Biochemist: Which surface of the target does this nanobody cover?

Structural biologist: A patch of strands and adjoining loops, with exposed tyrosines, on Clostridial hydrophobic W from Streptomyces, possibly one domain of that protein. The structures and binding outcomes here all come from computation, not measurement.

Biochemist: Here are the sequences, numbered sequentially rather than by an antibody scheme.

Target: MAEAATEEVKVCYRAHVAGKGWMEWNCNGQFAGTVGENRAIEAMDIQVWGRGYFCADAHIRNVGWQAPYGDCVASGQVKRVGTVGQALPMEAVRITLSYGSLEGIGHVQDIGWIGPFRGDHITVGTTGQGKNLELVTLKVIG

Starting binder: QVQLQESGGGLVQPGGSLRLSCAASGTVSSLAAMGWYRQAPGKERELVASITGRGLTHYAESVEGRFTISRDNVKNTLYLQMNSLKPEDTAMYYCRDIWTDSWGQGTQVTVSS

Predicted starting complex, target first:
């Protein structure tokens, strides 16, 4: 009998970007979003495998945290944060793994590169400053 | 602000059972994921089990099948049912609200051989 396959550990994500719509999927530290174009991320789709459930939330201009009570999905399922078709920028994204560690890096309007942020719960971006999140990377590091 | 208070620890013989409780108060929006962690003398704090507000769970391999995490969303209380206890389960047990990275003060569990 073959042994049960161990689920591959990875994180994949894509950004919905102002003026561009959904861009391609990216994984494991690849860039989602843009730099130097003054274009906000408006939504993200996020998938994590190999670390149990995961949770994600977005801080949205003029709304605040979209899911303050938490919104979590099983391994491999897509979690969408942010909005599509509303012209509302995301300011930050936060992600929790059930176990293990993520690393995230962001690019924020008028600030530039931020991070890396590391842990089983990270926030990439800013809140309360009215500054767009323009690019995100995510990578499972433990 | 989330404030966490553990209870239910104690001294128990191997093979016995204990139920830990963690009462959470303050901002309810920070309860998306909660967990139990433990720290034995001379060791790093480790995850025991976690649960989301919708009931998704994760268990450390060393406790799976023996421990059950649950929560009461009306009382904002997190539970850890610990069965078939072993001496290696001896540790200080901590409750954590993962969203706010808030920790309780801990409750001691001692399994005497």
């Amino acid at each position: 009998m073959a042994e049960a396959a161990t689920e591959e550990v990875k994180v994949c994500y894509r950004a919905h970007v102002a003026g561009k719509g959904w861009m391609e999927w990216n994984c494991n530290g690849q860039f989602a979003g843009t730099v130097g174009e003054n274009r906000a991320i408006e939504a993200m789709d996020i998938q994590v495998w190999g670390r149990g459930y995961f949770c994600a939330d977005a801080h949205i201009r003029n709304v605040g945290w979209q899911a303050p009570y938490g919104d979590c999905v099983a391994s491999g399922q897509v979690k969408r944060v942010g909005t599509v078709g509303q012209a509302l920028p995301m300011e930050a994204v936060r992600i929790t793994l059930s176990y293990g560690s993520l690393e995230g890096i962001g690019h924020v309007q008028d600030i530039g590169w931020i991070g890396p942020f590391r842990g089983d719960h990270i926030t990439v971006g800013t809140t309360g400053q009215g500054k767009n999140l323009e690019l995100v990377t995510l990578k499972v590091i433990g | 602000q989330v404030q966490l208070q553990e209870s239910g620890g104690g001294l128990v013989q191997p093979g016995g059972s204990l139920r830990l409780s963690c009462a959470a108060s303050g901002t309810v929006s920070s309860l998306a994921a909660m967990g139990w962690y433990r720290q034995a003398p001379g060791k790093e704090r480790e995850l025991v089990a976690s649960i989301t507000g919708r009931g998704l769970t994760h268990y450390a391999e060393s406790v799976e099948g023996r421990f059950t995490i649950s929560r009461d969303n009306v009382k904002n209380t997190l539970y850890l049912q610990m069965n078939s206890l072993k001496p290696e389960d001896t540790a200080m047990y901590y409750c954590r609200d993962i969203w706010t990275d808030s920790w309780g003060q801990g409750t001691q569990v001692t399994v005497s051989s």

Call the best design so far the template. What do A32S and W99A do to affinity?

Structural biologist: They lower it, in the prediction, and leave no reliable pose. Binder Ala32 only grazes the target, whereas Trp99 in CDR3 packs against target Cys55, Asp57, Gly70, Arg94 and His121. Losing that broad ring is the likelier cause.

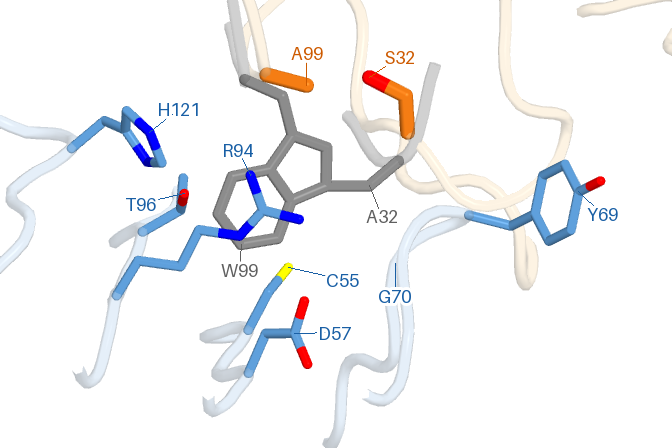
W99A and A32S, overlaid on the earlier pose near target Cys55, Arg94 and His121, with old side chains gray, new ones orange and target residues blue. These views use one predicted model apiece and draw its polar contacts as dashes; the description keeps to bonds found in a majority of the models.

Biochemist: Is the R54N, H58V variant worse than the template?

Structural biologist: No, it is predicted to bind better and becomes the template. In CDR2, Val58 keeps histidine's contacts with target Ser98 and Tyr99 and adds Tyr53, so a compact hydrophobic group may suit these rings. Position 54 stays peripheral, shifting from target Asp71 to Cys72. Either change could be responsible.

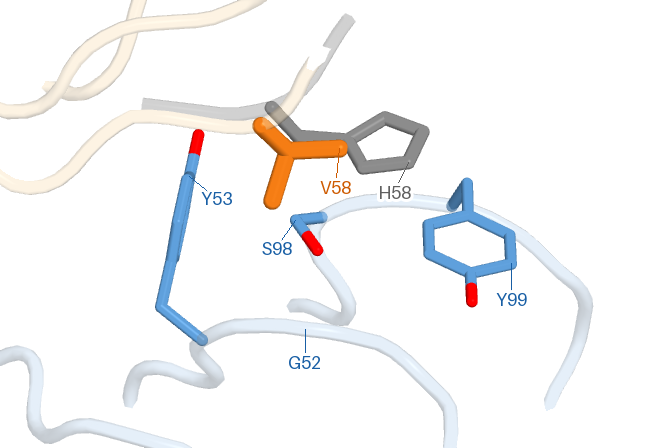
H58V beside target Tyr53, Ser98 and Tyr99.

Biochemist: Would ordering L31I with A33L give me a better binder?

Structural biologist: No, a worse one is expected. In CDR1, position 31 loses its light touch on target Tyr69, and position 33 trades target Tyr53 for Cys55. Leucine may be too bulky for alanine's place.

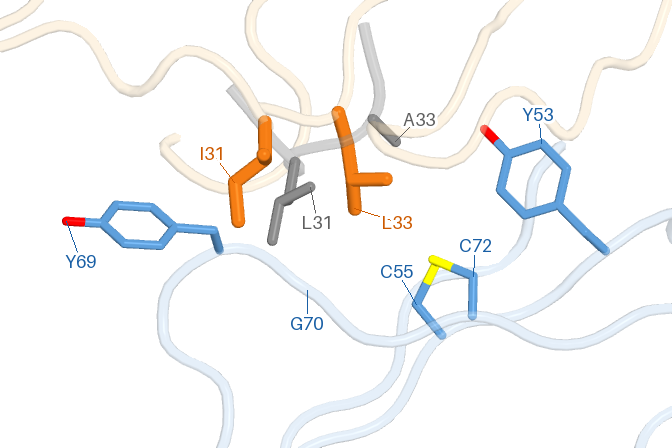
A33L and L31I near target Tyr53, Cys55 and Tyr69.

Biochemist: Does L31V with A33K bind more tightly or more loosely?

Structural biologist: Far more loosely, by prediction, with no dependable pose. A long, charged lysine probably fits poorly where Ala33 meets target Tyr53, though shortening binder Leu31 may contribute.

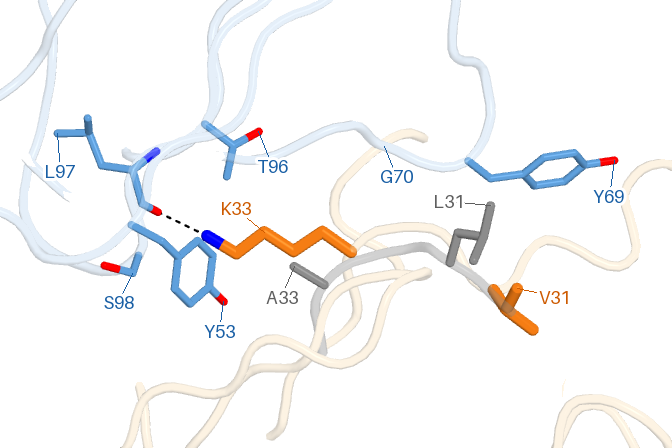
A33K and L31V near target Tyr53 and Tyr69.

Biochemist: What is the expected effect of N54Y with L56A?

Structural biologist: A large drop in affinity, and no trustworthy pose. Binder Leu56 covers target Tyr53, Cys72 and Val73, a hydrophobic patch that alanine probably cannot fill. The bulk added at 54 could also hurt.

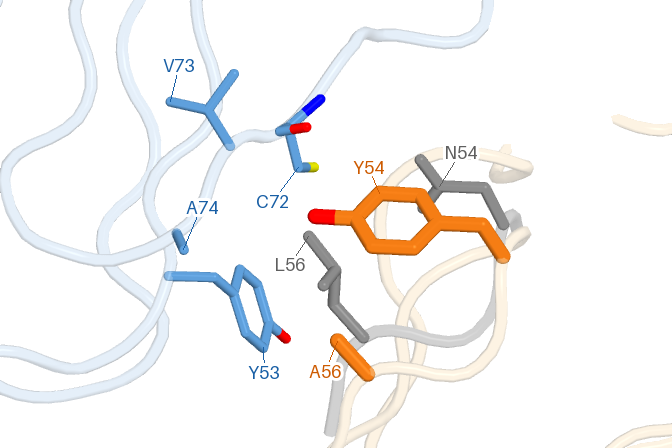
L56A and N54Y near target Tyr53, Cys72 and Val73.

Biochemist: Does S29R with S50D gain or lose affinity?

Structural biologist: It loses a great deal of predicted affinity, and the pose is uncertain. Binder Ser29 only brushes target Pro68 and Tyr69, but Ser50 hydrogen-bonds to target Tyr53. I suspect aspartate is costly to bury there.

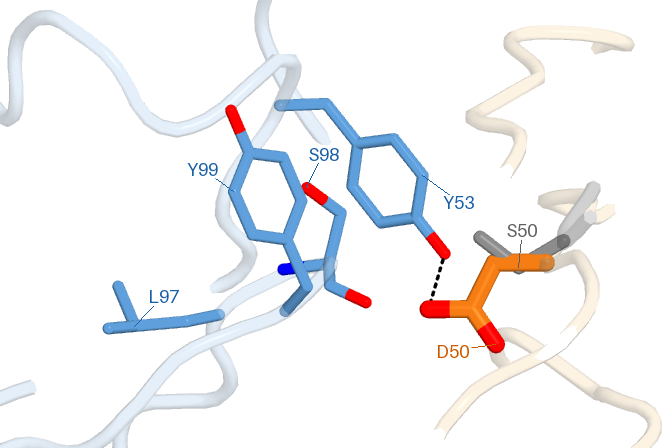
S50D near target Tyr53 and Ser98.

Biochemist: Tell me what S50M with V58M does.

Structural biologist: It sharply lowers computed affinity, leaving no credible pose. Methionine cannot reproduce binder Ser50's hydroxyl bond, and two longer side chains may crowd target Tyr53, Ser98 and Tyr99, where Val58 sits.

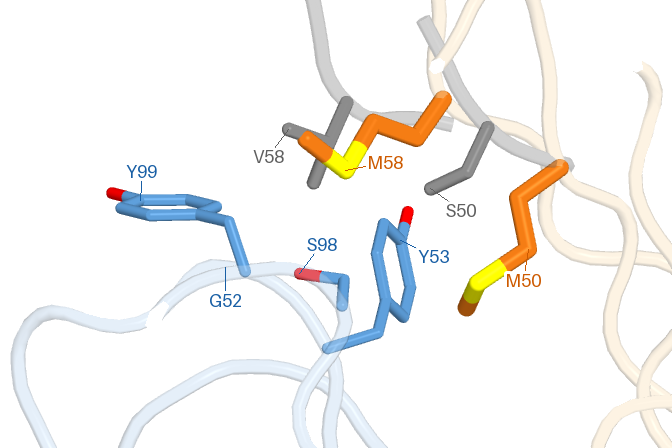
V58M and S50M near target Tyr53, Ser98 and Tyr99.

Biochemist: Is L31I with W99F worse than the template?

Structural biologist: No, it is predicted to be equivalent, so the template stays. Phe99 keeps target Cys55 and Gly70, gives up packing on Arg94 and His121, reaches Tyr69 and Thr96, and makes a backbone hydrogen bond to His121. Another aromatic ring apparently serves. Binder Ile31 skims target Tyr69 as leucine does, while Ala32 settles against it.

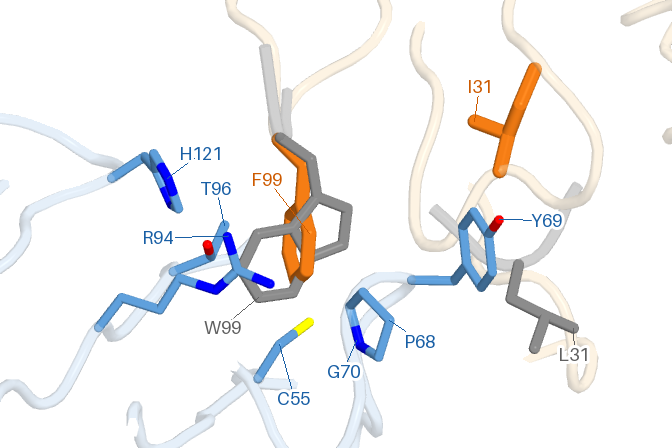
W99F and L31I near target Cys55, Tyr69 and His121.

Biochemist: Would L56N with I98R be a better order?

Structural biologist: No, the prediction is a far worse binder without a settled pose. Polar asparagine replaces leucine on the hydrophobic patch, and charged arginine replaces the isoleucine resting on target Thr96. Either could spoil the packing.

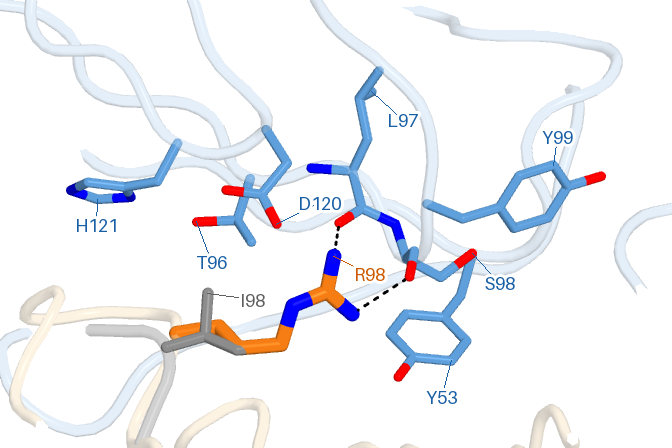
I98R near target Thr96, Asp120 and His121.

Biochemist: Tighter or looser with A32M and L56F?

Structural biologist: Looser, as modelled. Yet Met32 packs against target Pro68, Tyr69 and Gly70, where alanine only grazes Tyr69, and Phe56 adds target Ala74 to leucine's partners. The contacts don't explain the loss.

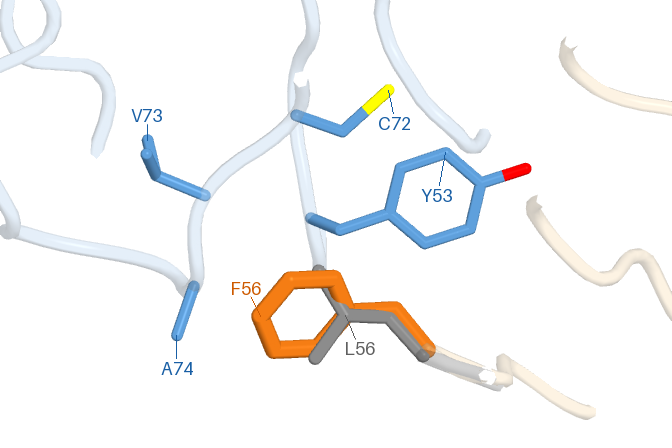
L56F beside target Tyr53, Cys72, Val73 and Ala74.

Biochemist: What should I expect from L31I with T57P?

Structural biologist: A large predicted decrease, with no reliable pose. Ile31 is tolerated alongside Phe99, so suspicion falls on proline. Binder Thr57 hardly meets target Tyr53, but proline could distort the backbone between Leu56 and Val58.

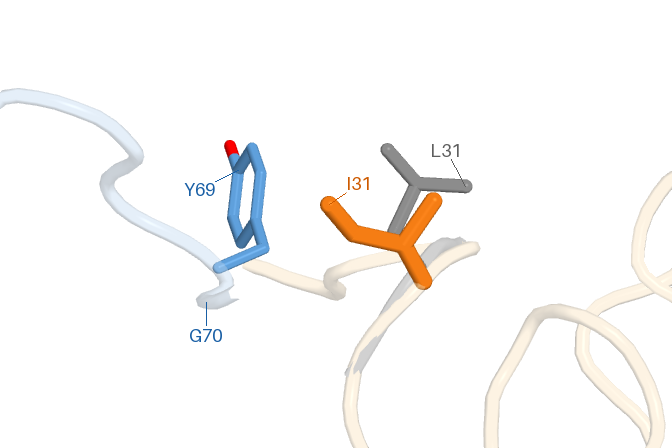
L31I near target Tyr69 and Gly70.

Biochemist: Does A33P with T52A gain or lose?

Structural biologist: It gains predicted affinity and becomes the template. Pro33 still rests on target Tyr53. Ala52 keeps threonine's packing on target Tyr53 and Cys72 and adds a backbone hydrogen bond to Tyr53. Binder Trp99 gains a hydrogen bond to target Thr96, although binder Val58 leaves target Tyr53 and binder Ile98 leaves target Thr96. Compact side chains may allow closer seating, but neither change is tested alone.

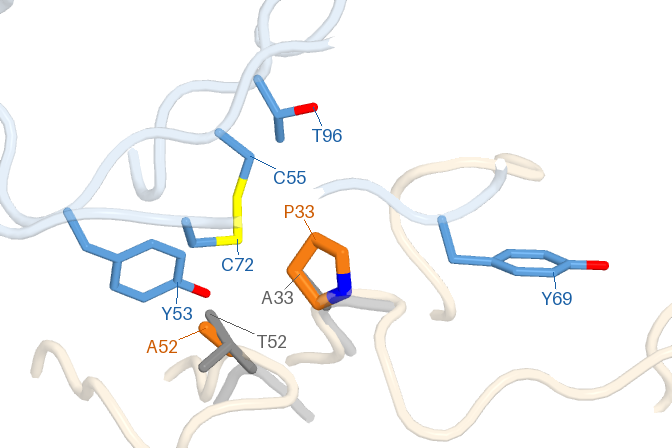
T52A and A33P around target Tyr53 and Cys72.

Biochemist: What do S29G and L56I do?

Structural biologist: They leave computed affinity about unchanged, and neither is kept. Gly29 loosens serine's contact with target Tyr69. Ile56 holds target Tyr53 and Val73 but releases Cys72 and Ala74, suggesting that a similar aliphatic group suffices.

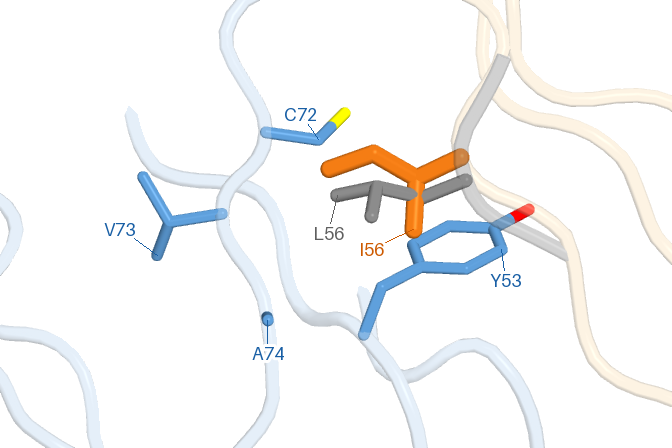
L56I near target Tyr53, Cys72 and Val73.

Biochemist: Is A52Y with V58N worse?

Structural biologist: Yes, far worse in the prediction, with no convincing pose. Tyrosine probably overfills Ala52's space against target Tyr53 and Cys72, while asparagine removes valine's nonpolar surface beside target Ser98 and Tyr99.

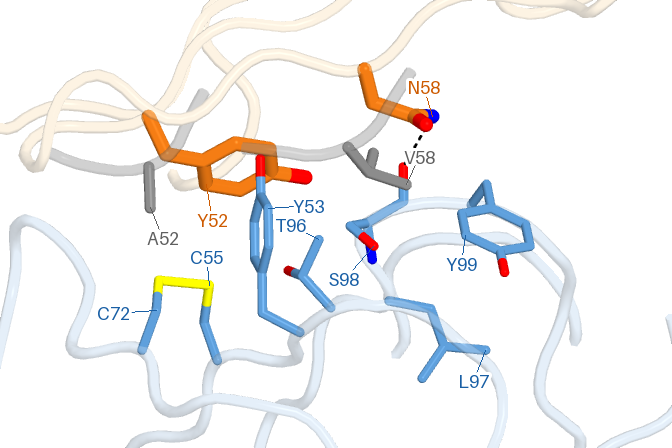
A52Y and V58N near target Tyr53, Cys72 and Tyr99.

Biochemist: Would ordering T27Y with L31M improve things?

Structural biologist: No, expect an equivalent binder, so the template stands. Met31 lies against target Tyr69 as leucine does, and Tyr27 loses only threonine's faint contact with that ring. This edge seems forgiving of such changes.

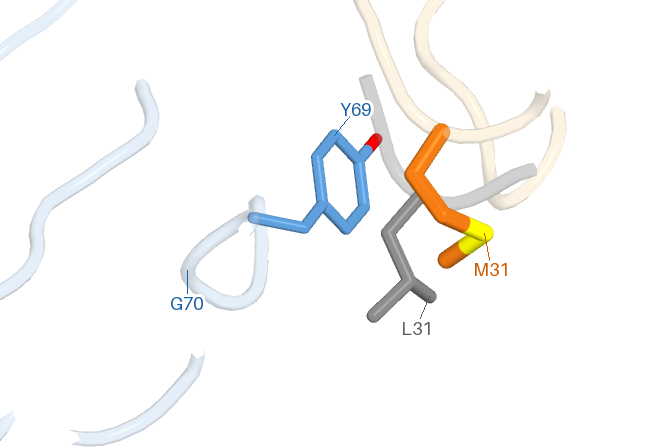
L31M beside target Tyr69 and Gly70.

Biochemist: Does L31Y with L56E bind more tightly or more loosely?

Structural biologist: Much more loosely, as computed. Tyr31 only skims target Tyr69 and Gly70. Glu56 retains target Tyr53 and Ala74 but loses Cys72 and Val73, plausibly because a charge suits that patch poorly. Binder Pro33 and Ser50 gain packing, but Ala52 and Trp99 lose their hydrogen bonds to target Tyr53 and Thr96.

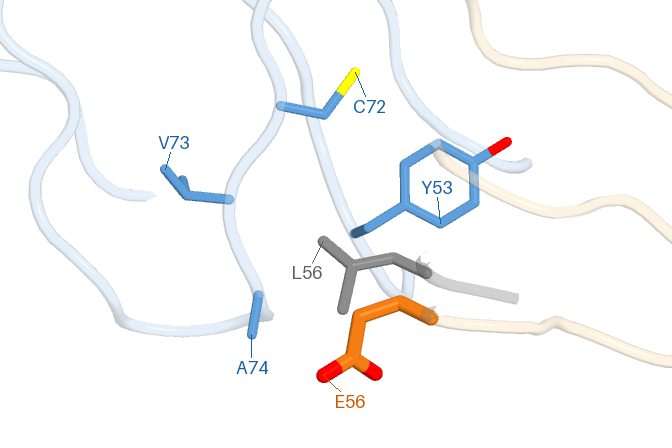
L56E near target Tyr53, Cys72 and Val73.

Biochemist: What is expected for R96K with I98P?

Structural biologist: An increase in predicted affinity, so both are kept. Lys96 preserves arginine's salt bridge to target Asp120, and position 98 moves from target His121 to Thr96. Binder Ser50 gains packing on target Tyr53 and Ser98, plus a hydrogen bond to the Ser98 backbone, while binder Val58 leaves that serine. Proline may steady CDR3, though the credit cannot be divided.

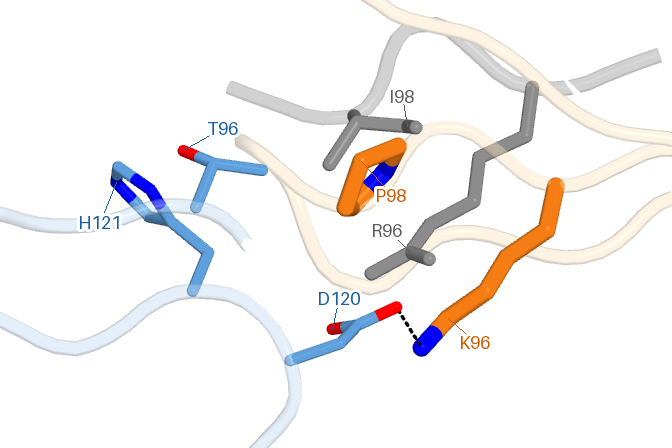
I98P and R96K near target Thr96, Asp120 and His121.

Biochemist: Which design is best overall?

Structural biologist: That one, carrying A33P, T52A, R54N, H58V, R96K and I98P. It is predicted to bind far better than the start, with a confidently modelled interface.

Final binder: QVQLQESGGGLVQPGGSLRLSCAASGTVSSLAPMGWYRQAPGKERELVASIAGNGLTVYAESVEGRFTISRDNVKNTLYLQMNSLKPEDTAMYYCKDPWTDSWGQGTQVTVSS

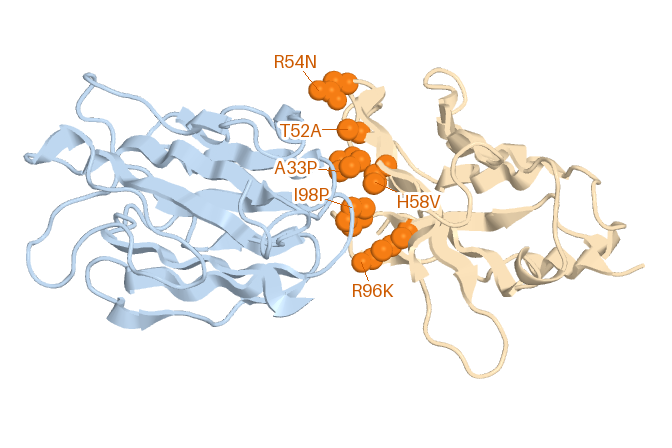
The final complex, with the target pale blue, the binder pale orange and side chains that differ from the start as orange spheres.

Biochemist: So what does this target want?

Structural biologist: The predictions favor compact residues around target Tyr53: binder Pro33, Ala52 and a hydrogen-bonding Ser50. They favor leucine or isoleucine at binder 56 for the patch around target Val73, and valine at 58 against target Tyr99. In CDR3, they favor an aromatic ring at 99, proline at 98 against target Thr96, and a positive charge at 96 facing target Asp120. Leucine or methionine at binder 31 covers target Tyr69.

They disfavor bulk at binder 33, 50 and 52, charge at 33, 50, 56 and 98, alanine at 56 or 99, and proline at 57. Because every variant pairs two changes, these preferences remain inferences.